Engineer: A loop isoleucine stands out at this site, with CDR2 and CDR3 of a nanobody converging on it. It belongs to a putative fructose-6-phosphate aldolase from Treponema.

The target sequence is MELMLDTANIDEITEGIGWLPVSGITTNPTILKRERPADFFAHLKKIKSVCKNICPLHVQVSSGRCDEMLDDAERIIRELGSDTFVKIPVTQDGLAAIKALSATGRHVTATAVYSTVQGALAMMSGANYIAVYYNRIMNIGSDPDRVIRELSGLTASSNGDCKILGASFKNTGQLVAAFVNGAESCTASCDILKSGANFGSVRDAVDAFNRDWKSMYGDKTIAKL

The starting nanobody is QVQLVESGGGLVQAGGSLRLSCAASGRTSSIYAMGWFRQAPGKEREIVGAINWKSGGTYYADSVRGRVTISRDYAQNTVYLQMNSLKPEDTAVYYCAALSRYGLLGVLKASGYDYWGQGTQVTVSS

Predicted structure:
């Protein structure tokens, strides 16, 4: 199982690497709008530096036309390196772009996937990740668990080259459901991930343990006995 | 479940070059990263560099940056360490390692790696 951070904030990435098993960083124009970087590539190069060039960055193209998507992808790869995953929305033009990039050995993340057939076509076109929009699928009255299960079943024929990436989470229950239904990877915002660690019942149990310990040994920790 | 076999070590003069290879076998689809480590006599094992298995992204320790290149042949499950401008202080046993656990901090530390090769000696003469 792989965990990615869905952010372009340098402080969030630095913090997240310190306490979570981060395997990648996903971005999109909406996430970048929150940062409003004056220099797009300088900001993304800073992210790569914080990640020691080892956690891959996923960068979304800025156009809806295949030829412009391919130009964006070439510029992204030239500036950020060939280890970068280019995110392509799965449209008719997007599928043509995914196929072209895959044929030249580029790393591609198919994004904005709402349906099994959409993800299957992206997989056949050579995408390395299929980003399934969990909460957005629910919002249109469809079953994201079924979409992920069906796509996960199809990955068996991809020779391990394609992974299902759960995305678009409102809460930790959706994140867990994506993994349980067969997503090999999930990307989530830092606030969603922090909410998963901050249960009141866990705090209450730990506080009780600490009171019992203190009743025996005061403020001394085990290392200071 | 992953076996690693290093090759390519040997004796080389200062200023020379050497290429190490690490062939991986077994459940290689589970590998997140491959690392190169070295251990000089009387010293602790230290990272030389690492490569993300799927993406090809590379990290190099400051002591070797600009002088080494890590690459992979994904089809042959092989990782290479190209070392140039070798110095006597590069003399060490070099180890290949594989990590199946996720996370940046695990990639940078020897304790994060699950599988290890037996090592190959590199000796740089003055």
């Amino acid at each position: 199982m792989e965990l990615m951070l869905d952010t372009a904030n340098i402080d969030e990435i630095t913090e997240g690497i310190g306490w979570l098993p981060v395997s990648g960083i996903t971005t999109n124009p909406t996430i970048l709008k929150r940062e409003r970087p004056a220099d797009f590539f300088a900001h993304l190069k800073k992210i790569k530096s914080v990640c020691k060039n080892i956690c891959p960055l996923h960068v979304q193209v800025s156009s809806g036309r295949c030829d412009e998507m391919l130009d964006d992808a070439e510029r992204i790869i030239r500036e950020l390196g060939s280890d970068t995953f280019v995110k392509i929305p799965v449209t008719q033009d997007g599928l043509a772009a995914i196929k072209a990039l895959s044929a030249t050995g580029r790393h591609v993340t198919a994004t904005a996937v709402y349906s099994t057939v959409q993800g299957a076509l992206a997989m056949m076109s050579g995408a390395n990740y299929i980003a399934v929009y969990y909460n957005r699928i629910m919002n249109i009255g469809s079953d994201p668990d079924r979409v992920i299960r069906e796509l996960s079943g199809l990955t068996a024929s991809s020779n391990g080259d394609c992974k299902i990436l759960g995305a678009s989470f409102k809460n930790t229950g959706q994140l867990v459901a994506a993994f349980v239904n067969g997503a090999e990877s999930c990307t989530a915002s830092c606030d969603i991930l922090k909410s998963g660690a901050n249960f009141g019942s866990v705090r209450d149990a730990v506080d009780a343990f600490n009171r019992d310990w203190k009743s025996m040994y005061g403020d001394k920790t085990i290392a200071k006995l | 479940q992953v076996q690693l076999v290093e090759s390519g070590g040997g004796l080389v003069q200062a200023g020379g070059s050497l290429r190490l290879s690490c062939a991986a076998s077994g459940r290689t689809s589970s590998i997140y990263a491959m690392g190169w480590f070295r251990q000089a006599p009387g010293k602790e094992r230290e990272i030389v560099g690492a490569i993300n298995w799927k993406s090809g992204g590379t990290y190099y320790a400051d002591s070797v940056r600009g002088r080494v290149t890590i690459s992979r042949d994904y089809a042959q499950n092989t990782v290479y360490l190209q070392m140039n401008s070798l110095k006597p202080e590069d003399t060490a046993v070099y180890y290949c390692a594989a990590l199946s656990r996720y996370g940046l901090l695990g990639v940078l530390k020897a304790s994060g790696y699950d599988y290890w090769g037996q090592g190959t000696q590199v000796t740089v003469s003055s």

How do they meet?

Analyst: Every structure and outcome here is computed, not measured. Numbering runs sequentially along each chain, without an antibody scheme. That isoleucine is the target's Ile54, touched by the binder's Asn52, Leu104 and Val107. CDR2 also reaches toward the target's Phe85, and CDR3 toward the helix bearing Ile17. Each round is compared with the reference, the best design so far.

Engineer: What happens with K54L/S55T/Y59L?

Analyst: Predicted affinity decreases sharply. In the reference, the binder's Lys54 hydrogen-bonds to the target's Asn128 backbone, Ser55 nestles against the target's Pro56, Asp83 and Phe85, and Tyr59 against its Lys52. The variant cannot be placed reliably. Leucine cannot make lysine's side-chain bond and threonine may crowd the serine's niche, but the mutations cannot be judged separately.

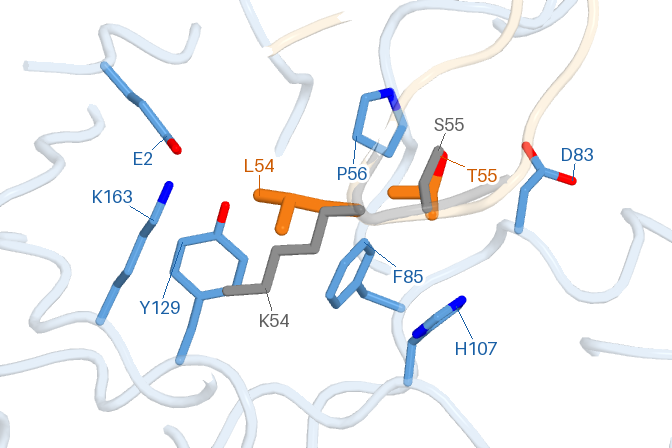
S55T and K54L, overlaid on the reference pose near the target's Pro56, Phe85 and Lys163, with old side chains gray, new ones orange and target residues blue. These views use one predicted model apiece and draw its polar contacts as dashes; a bond that most other predictions lack is treated as absent in the text.

Engineer: And Y102V/L105F, in CDR3?

Analyst: The pair is predicted to impair binding severely. The binder's Tyr102 rests on the target's Met1, and Leu105 on its Ile17 and Gly18. No dependable pose emerges. Valine may be too short, or phenylalanine too bulky against the helix.

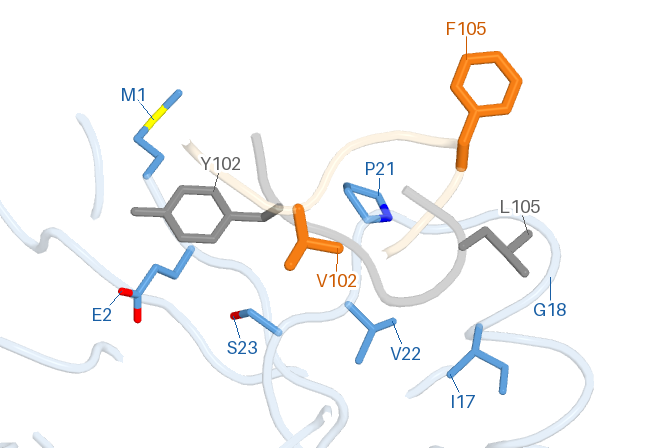
Y102V and L105F beside the target's Met1, Ile17 and Gly18.

Engineer: What about K54N/S55N/G112N?

Analyst: This variant is predicted to bind far more weakly, and its position is uncertain. The binder's Gly112 has no lasting target contact, which casts suspicion on CDR2. Asparagine is shorter than the lysine reaching the target's Asn128, and larger than the serine beside its Pro56.

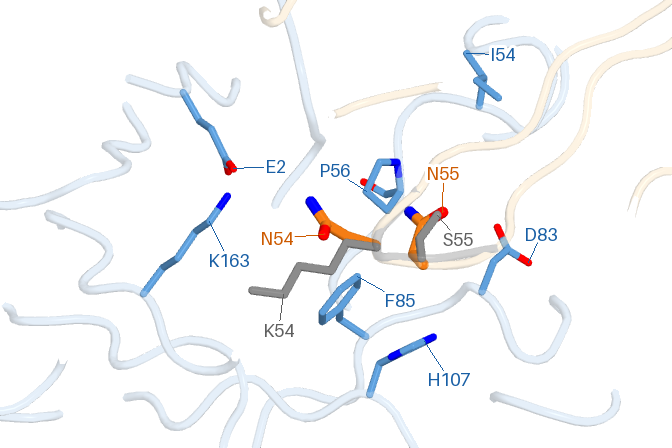
S55N and K54N, overlaid on the reference pose near the target's Pro56, Asp83 and Phe85.

Engineer: How does I51P/L104F fare?

Analyst: It is predicted to destabilize the complex greatly, leaving no credible pose. The binder's Ile51 only grazes the target, but proline could distort the base of CDR2. Leu104 sits among the target's Ile17, Cys51, Lys52 and Ile54, with a backbone bond to Val22, and a rigid ring may not fit there.

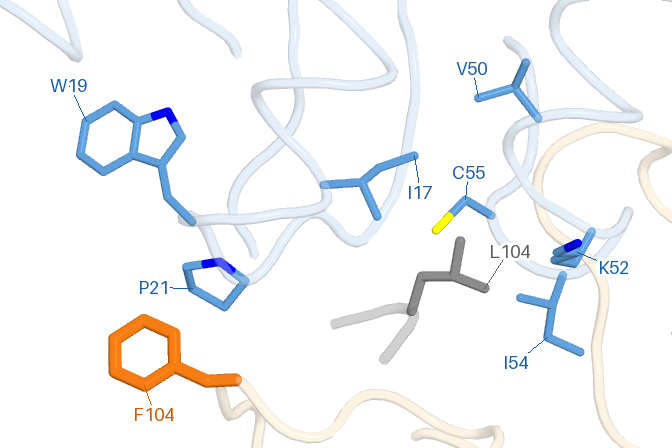
L104F, overlaid on the reference pose among the target's Ile17, Lys52 and Ile54.

Engineer: Does G57S/V107L change anything?

Analyst: Predicted affinity decreases steeply. The binder's Gly57 skims the target's Asn53, Ile54 and Asp83, while Val107 leans on that same Ile54. The variant's placement is unresolved. Both mutations add bulk, so space may be tight.

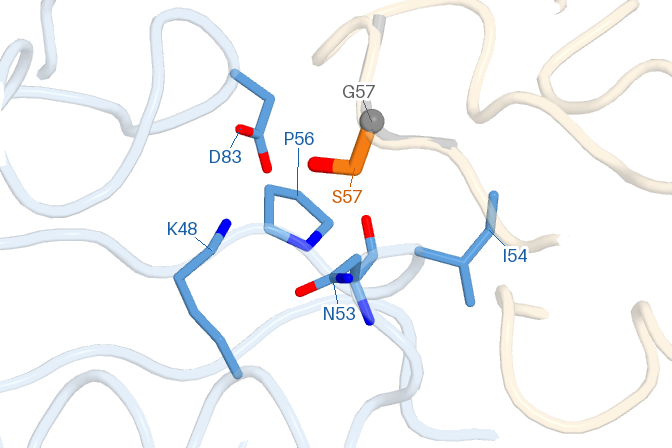
G57S, overlaid on the reference pose near the target's Asn53, Ile54 and Asp83.

Engineer: What comes of N52E/Y59D?

Analyst: Together they are predicted to impair binding badly, with no trustworthy pose. The binder's Asn52 hydrogen-bonds to the target's Ile54 backbone, and glutamate lacks its amide donor. Aspartate might seem suited to the target's Lys52, but it gives up the ring that lies against that residue.

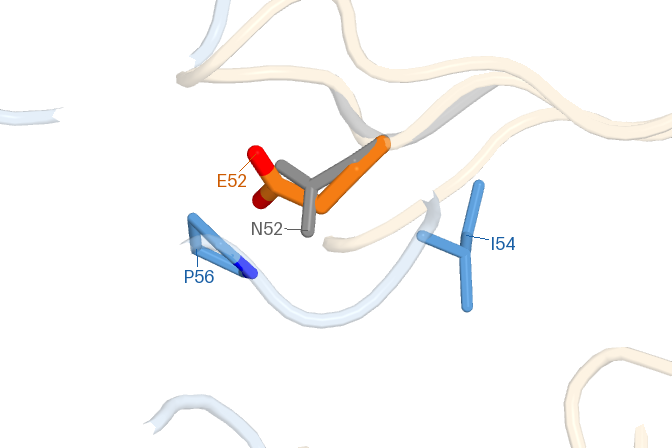
N52E, overlaid on the reference pose beside the target's Ile54 and Pro56.

Engineer: And K54R/G103N?

Analyst: This pair is predicted to stabilize the complex, and it becomes the reference. The binder's Arg54 gives up lysine's contact with the target's Phe85, but bonds to the backbones of both Asn128 and Gly160 and lies against Lys163, despite their like charges. Its broad guanidinium group plausibly suits backbone carbonyls.

The binder's Asn103 has no steady contact, where glycine brushed the target's Pro21 and Val22, though an effect on loop shape remains possible. Elsewhere, the binder's Leu108 meets the target's Lys52, while Tyr32 and Leu104 lose their bonds to the target's backbone.

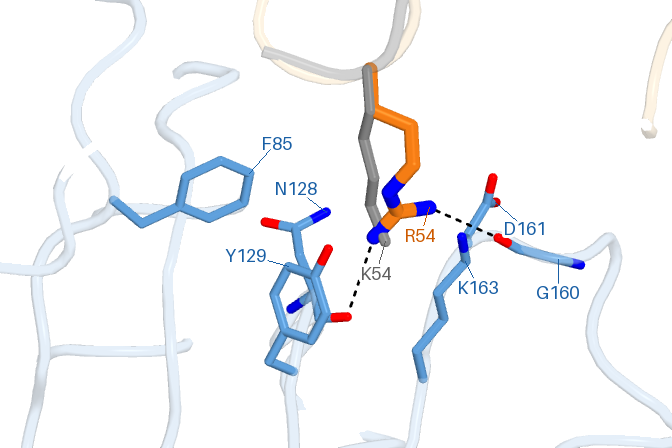
K54R near the target's Asn128, Gly160 and Lys163.

Engineer: What does Y32L/R54S do?

Analyst: The design is predicted to bind much more weakly. The binder's Ser54 merely brushes the target's His107, losing arginine's backbone bonds and its contact with Lys163. Position 32, in CDR1, touches the target only lightly either way, so the shortening at 54 is the likelier cause.

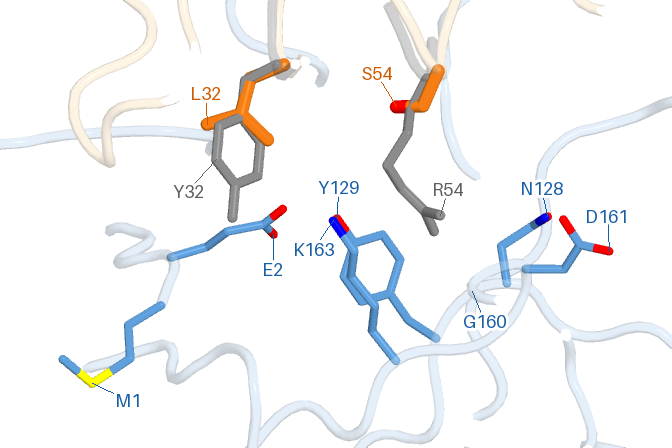
R54S and Y32L with the target's Glu2, Asn128, Gly160 and Lys163.

Engineer: How about R54W/Y59R?

Analyst: Predicted affinity decreases heavily, and the pose is unreliable. Tryptophan is large but cannot copy arginine's fan of hydrogen bonds. The binder's Arg59 would also bring positive charge toward the target's Lys52. Either could be responsible.

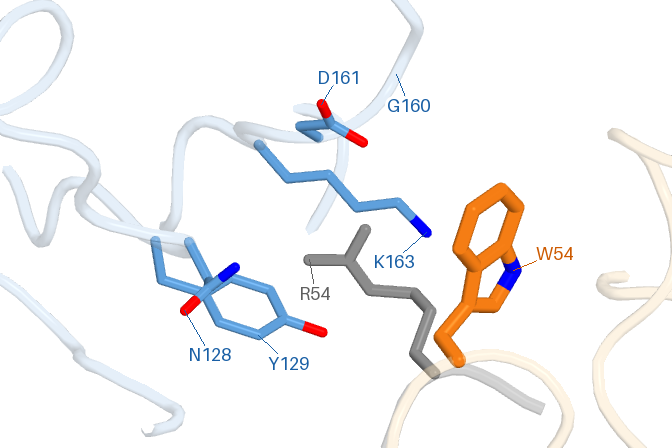
R54W, overlaid on the reference pose near the target's Asn128, Gly160 and Lys163.

Engineer: What is the outcome for Y32R/Y102F?

Analyst: It is predicted to destabilize the complex severely, with no convincing placement. The binder's Tyr102 now rests on the target's Glu2 and Ser23, and phenylalanine removes only its hydroxyl. Arginine replaces a tyrosine close to the target's Lys163, so repulsion is possible, though this round cannot separate the two.

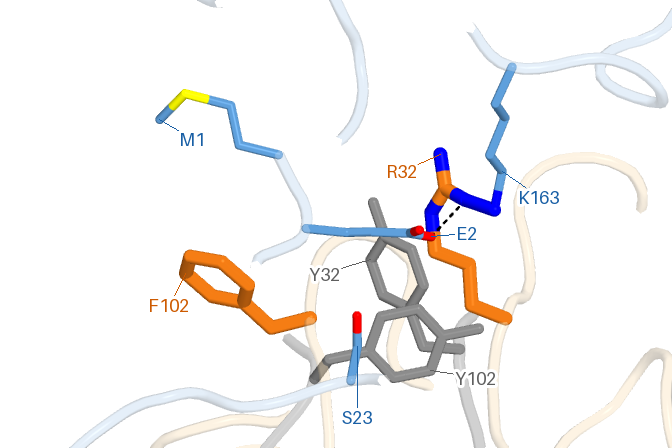
Y102F and Y32R near the target's Glu2, Ser23 and Lys163.

Engineer: And S55D/G57V/Y59K?

Analyst: These are predicted to impair binding greatly, and no firm pose results. Judging from the reference, the binder's Asp55 would face the target's Asp83, and Lys59 its Lys52, both pairings of like charges. Val57 also adds branching where glycine lies close to the target.

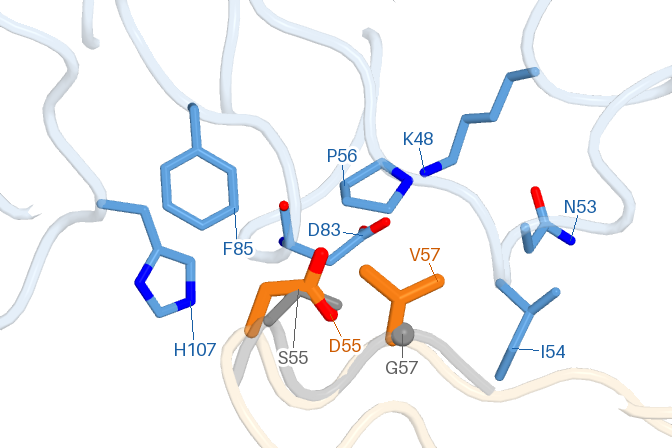
S55D and G57V, overlaid on the reference pose near the target's Asn53, Pro56 and Asp83.

Engineer: What about S55R/G57M/Y102H?

Analyst: The variant is predicted to bind far more weakly, and its docking is unclear. Arginine could complement the target's Asp83, but it and methionine put long chains where the binder has tiny residues, suggesting a problem of space. Histidine also offers a smaller, more polar ring to the target's Glu2 and Ser23.

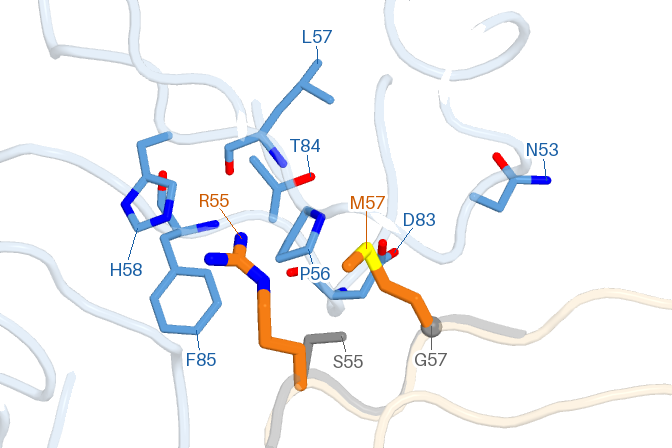
S55R and G57M, overlaid on the reference pose near the target's Pro56, Asp83 and Phe85.

Engineer: How does R101Q/Y102F turn out?

Analyst: Predicted affinity increases, making this the new reference. The binder's Phe102 leaves the target's Glu2, keeps Ser23 and reaches Val22, Ile54 and Cys55, a largely nonpolar patch that should suit a ring without a hydroxyl. The binder's Tyr59 gains contact with the target's Ile54 as Leu104 loses it, and Tyr32 bonds to the target's Met1 backbone.

Neither arginine nor glutamine at 101 has a steady contact, yet that mutation may contribute. The result also suggests that Y32R was the trouble in the earlier pairing with Y102F.

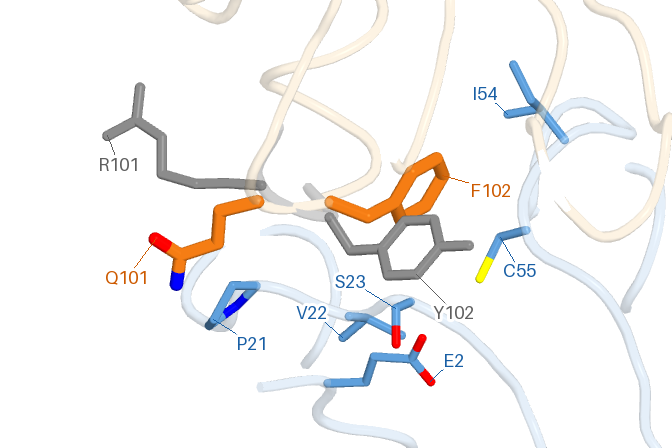
Y102F and R101Q with the target's Val22, Ser23, Ile54 and Cys55.

Engineer: What follows from F102I/L104G?

Analyst: A large decrease in predicted affinity, with no dependable pose. Isoleucine replaces the ring on that nonpolar patch, and glycine removes the side chain lodged among the target's Ile17, Cys51 and Lys52. Much of CDR3's hydrophobic contact probably goes with them.

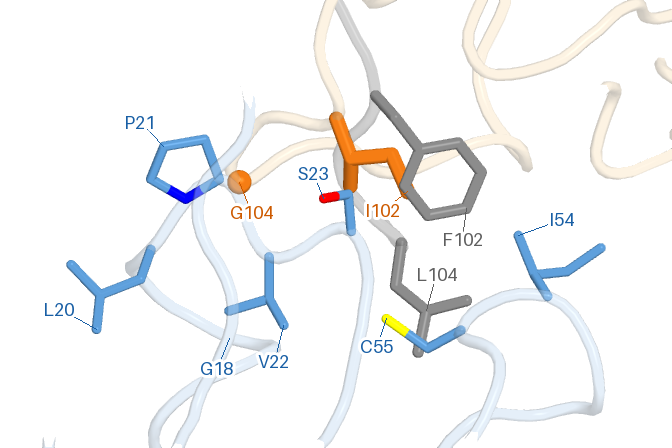
F102I and L104G near the target's Val22, Ser23, Ile54 and Cys55.

Engineer: And G106A/K109S/D114N?

Analyst: Predicted binding is essentially unchanged, so the reference stays. None of these CDR3 positions has a persistent target contact before or after, which probably explains the tolerance.

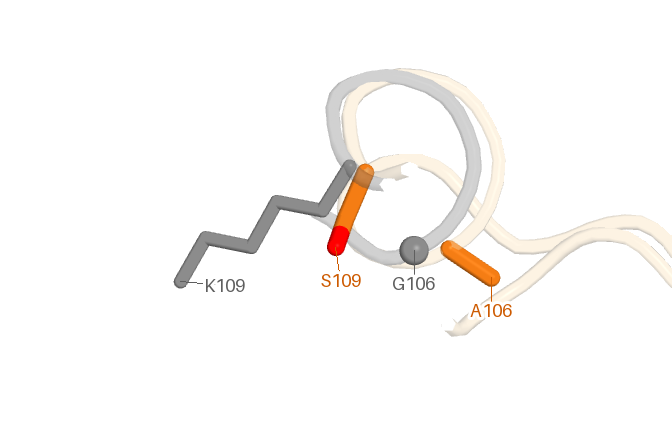
G106A and K109S, with no target residue close enough to be drawn.

Engineer: What does S55A/A110P give?

Analyst: Predicted affinity stays about level, and neither mutation is kept. The binder's Ala55 loses the target's Asp83 but retains Pro56, Phe85 and the backbone bond to His107, so the serine hydroxyl seems dispensable. Position 110 stays off the interface. The binder's Arg54 trades the target's Gly160 for bonds to Tyr129 and Asp161, including a salt bridge, without a clear net benefit.

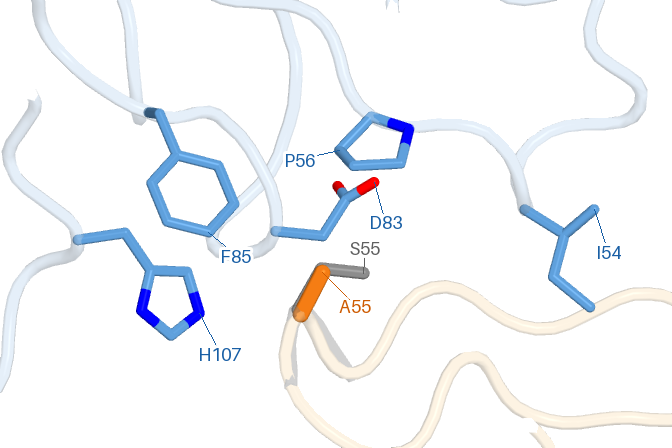
S55A beside the target's Pro56, Asp83, Phe85 and His107.

Engineer: And Y32N/S55A/G106A?

Analyst: This combination is predicted to improve binding and becomes the reference. The binder's Asn32 gives up tyrosine's contacts with the target's Met1 and Glu2 and only grazes Lys163. Ala55 behaves as before, and Ala106 makes no steady contact. The binder's Arg54 again exchanges the target's Gly160 for Tyr129 and Asp161, while Phe102 gains a backbone bond with the target's Ser23.

Both alanines appeared in neutral rounds, which hints at Y32N or the combination, but no variant isolates it, and its own contacts do not explain the gain.

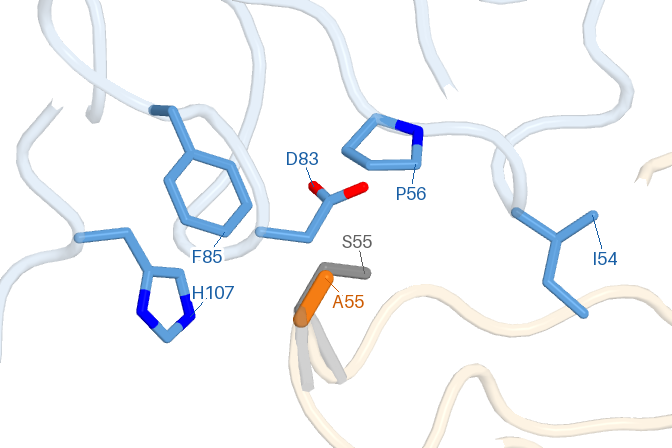
S55A with the target's Pro56, Phe85 and His107.

Engineer: Which design is best overall?

Analyst: That one, carrying Y32N/K54R/S55A/R101Q/Y102F/G103N/G106A. It is predicted to bind far more tightly than the start, with a confidently modelled interface.

Its sequence is QVQLVESGGGLVQAGGSLRLSCAASGRTSSINAMGWFRQAPGKEREIVGAINWRAGGTYYADSVRGRVTISRDYAQNTVYLQMNSLKPEDTAVYYCAALSQFNLLAVLKASGYDYWGQGTQVTVSS

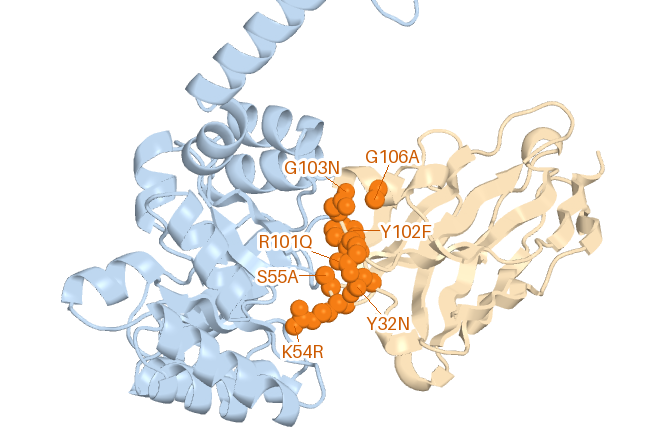
The whole final complex, with the target pale blue, the binder pale orange and side chains that differ from the start as orange spheres.

Engineer: So what does this target want from a binder?

Analyst: The predictions favor hydrogen bonds to its backbone, supported by closely fitted nonpolar side chains. In CDR2, that means Asn52 bonding to the target's Ile54, and a long donor, Arg54, reaching its Asn128, Tyr129 and Asp161. They favor alanine or serine at binder position 55, against the target's Pro56 and Phe85, glycine at 57, and Tyr59 across the target's Lys52 and Ile54.

In CDR3, they favor Phe102 over the target's Ser23, Ile54 and Cys55, Leu104 beside its Ile17 and Cys51, and Val107 on its Ile54. The binder's Asn103 ends up against the target's Pro21 and Val22, while positions 106, 109, 110 and 114 appear tolerant.

They disfavor bulk at binder positions 55 and 57, short or hydrophobic residues at 54, charge at 59, and losing the ring at 102 or resizing Leu104. Those warnings all come from combined mutations, so each is an inference.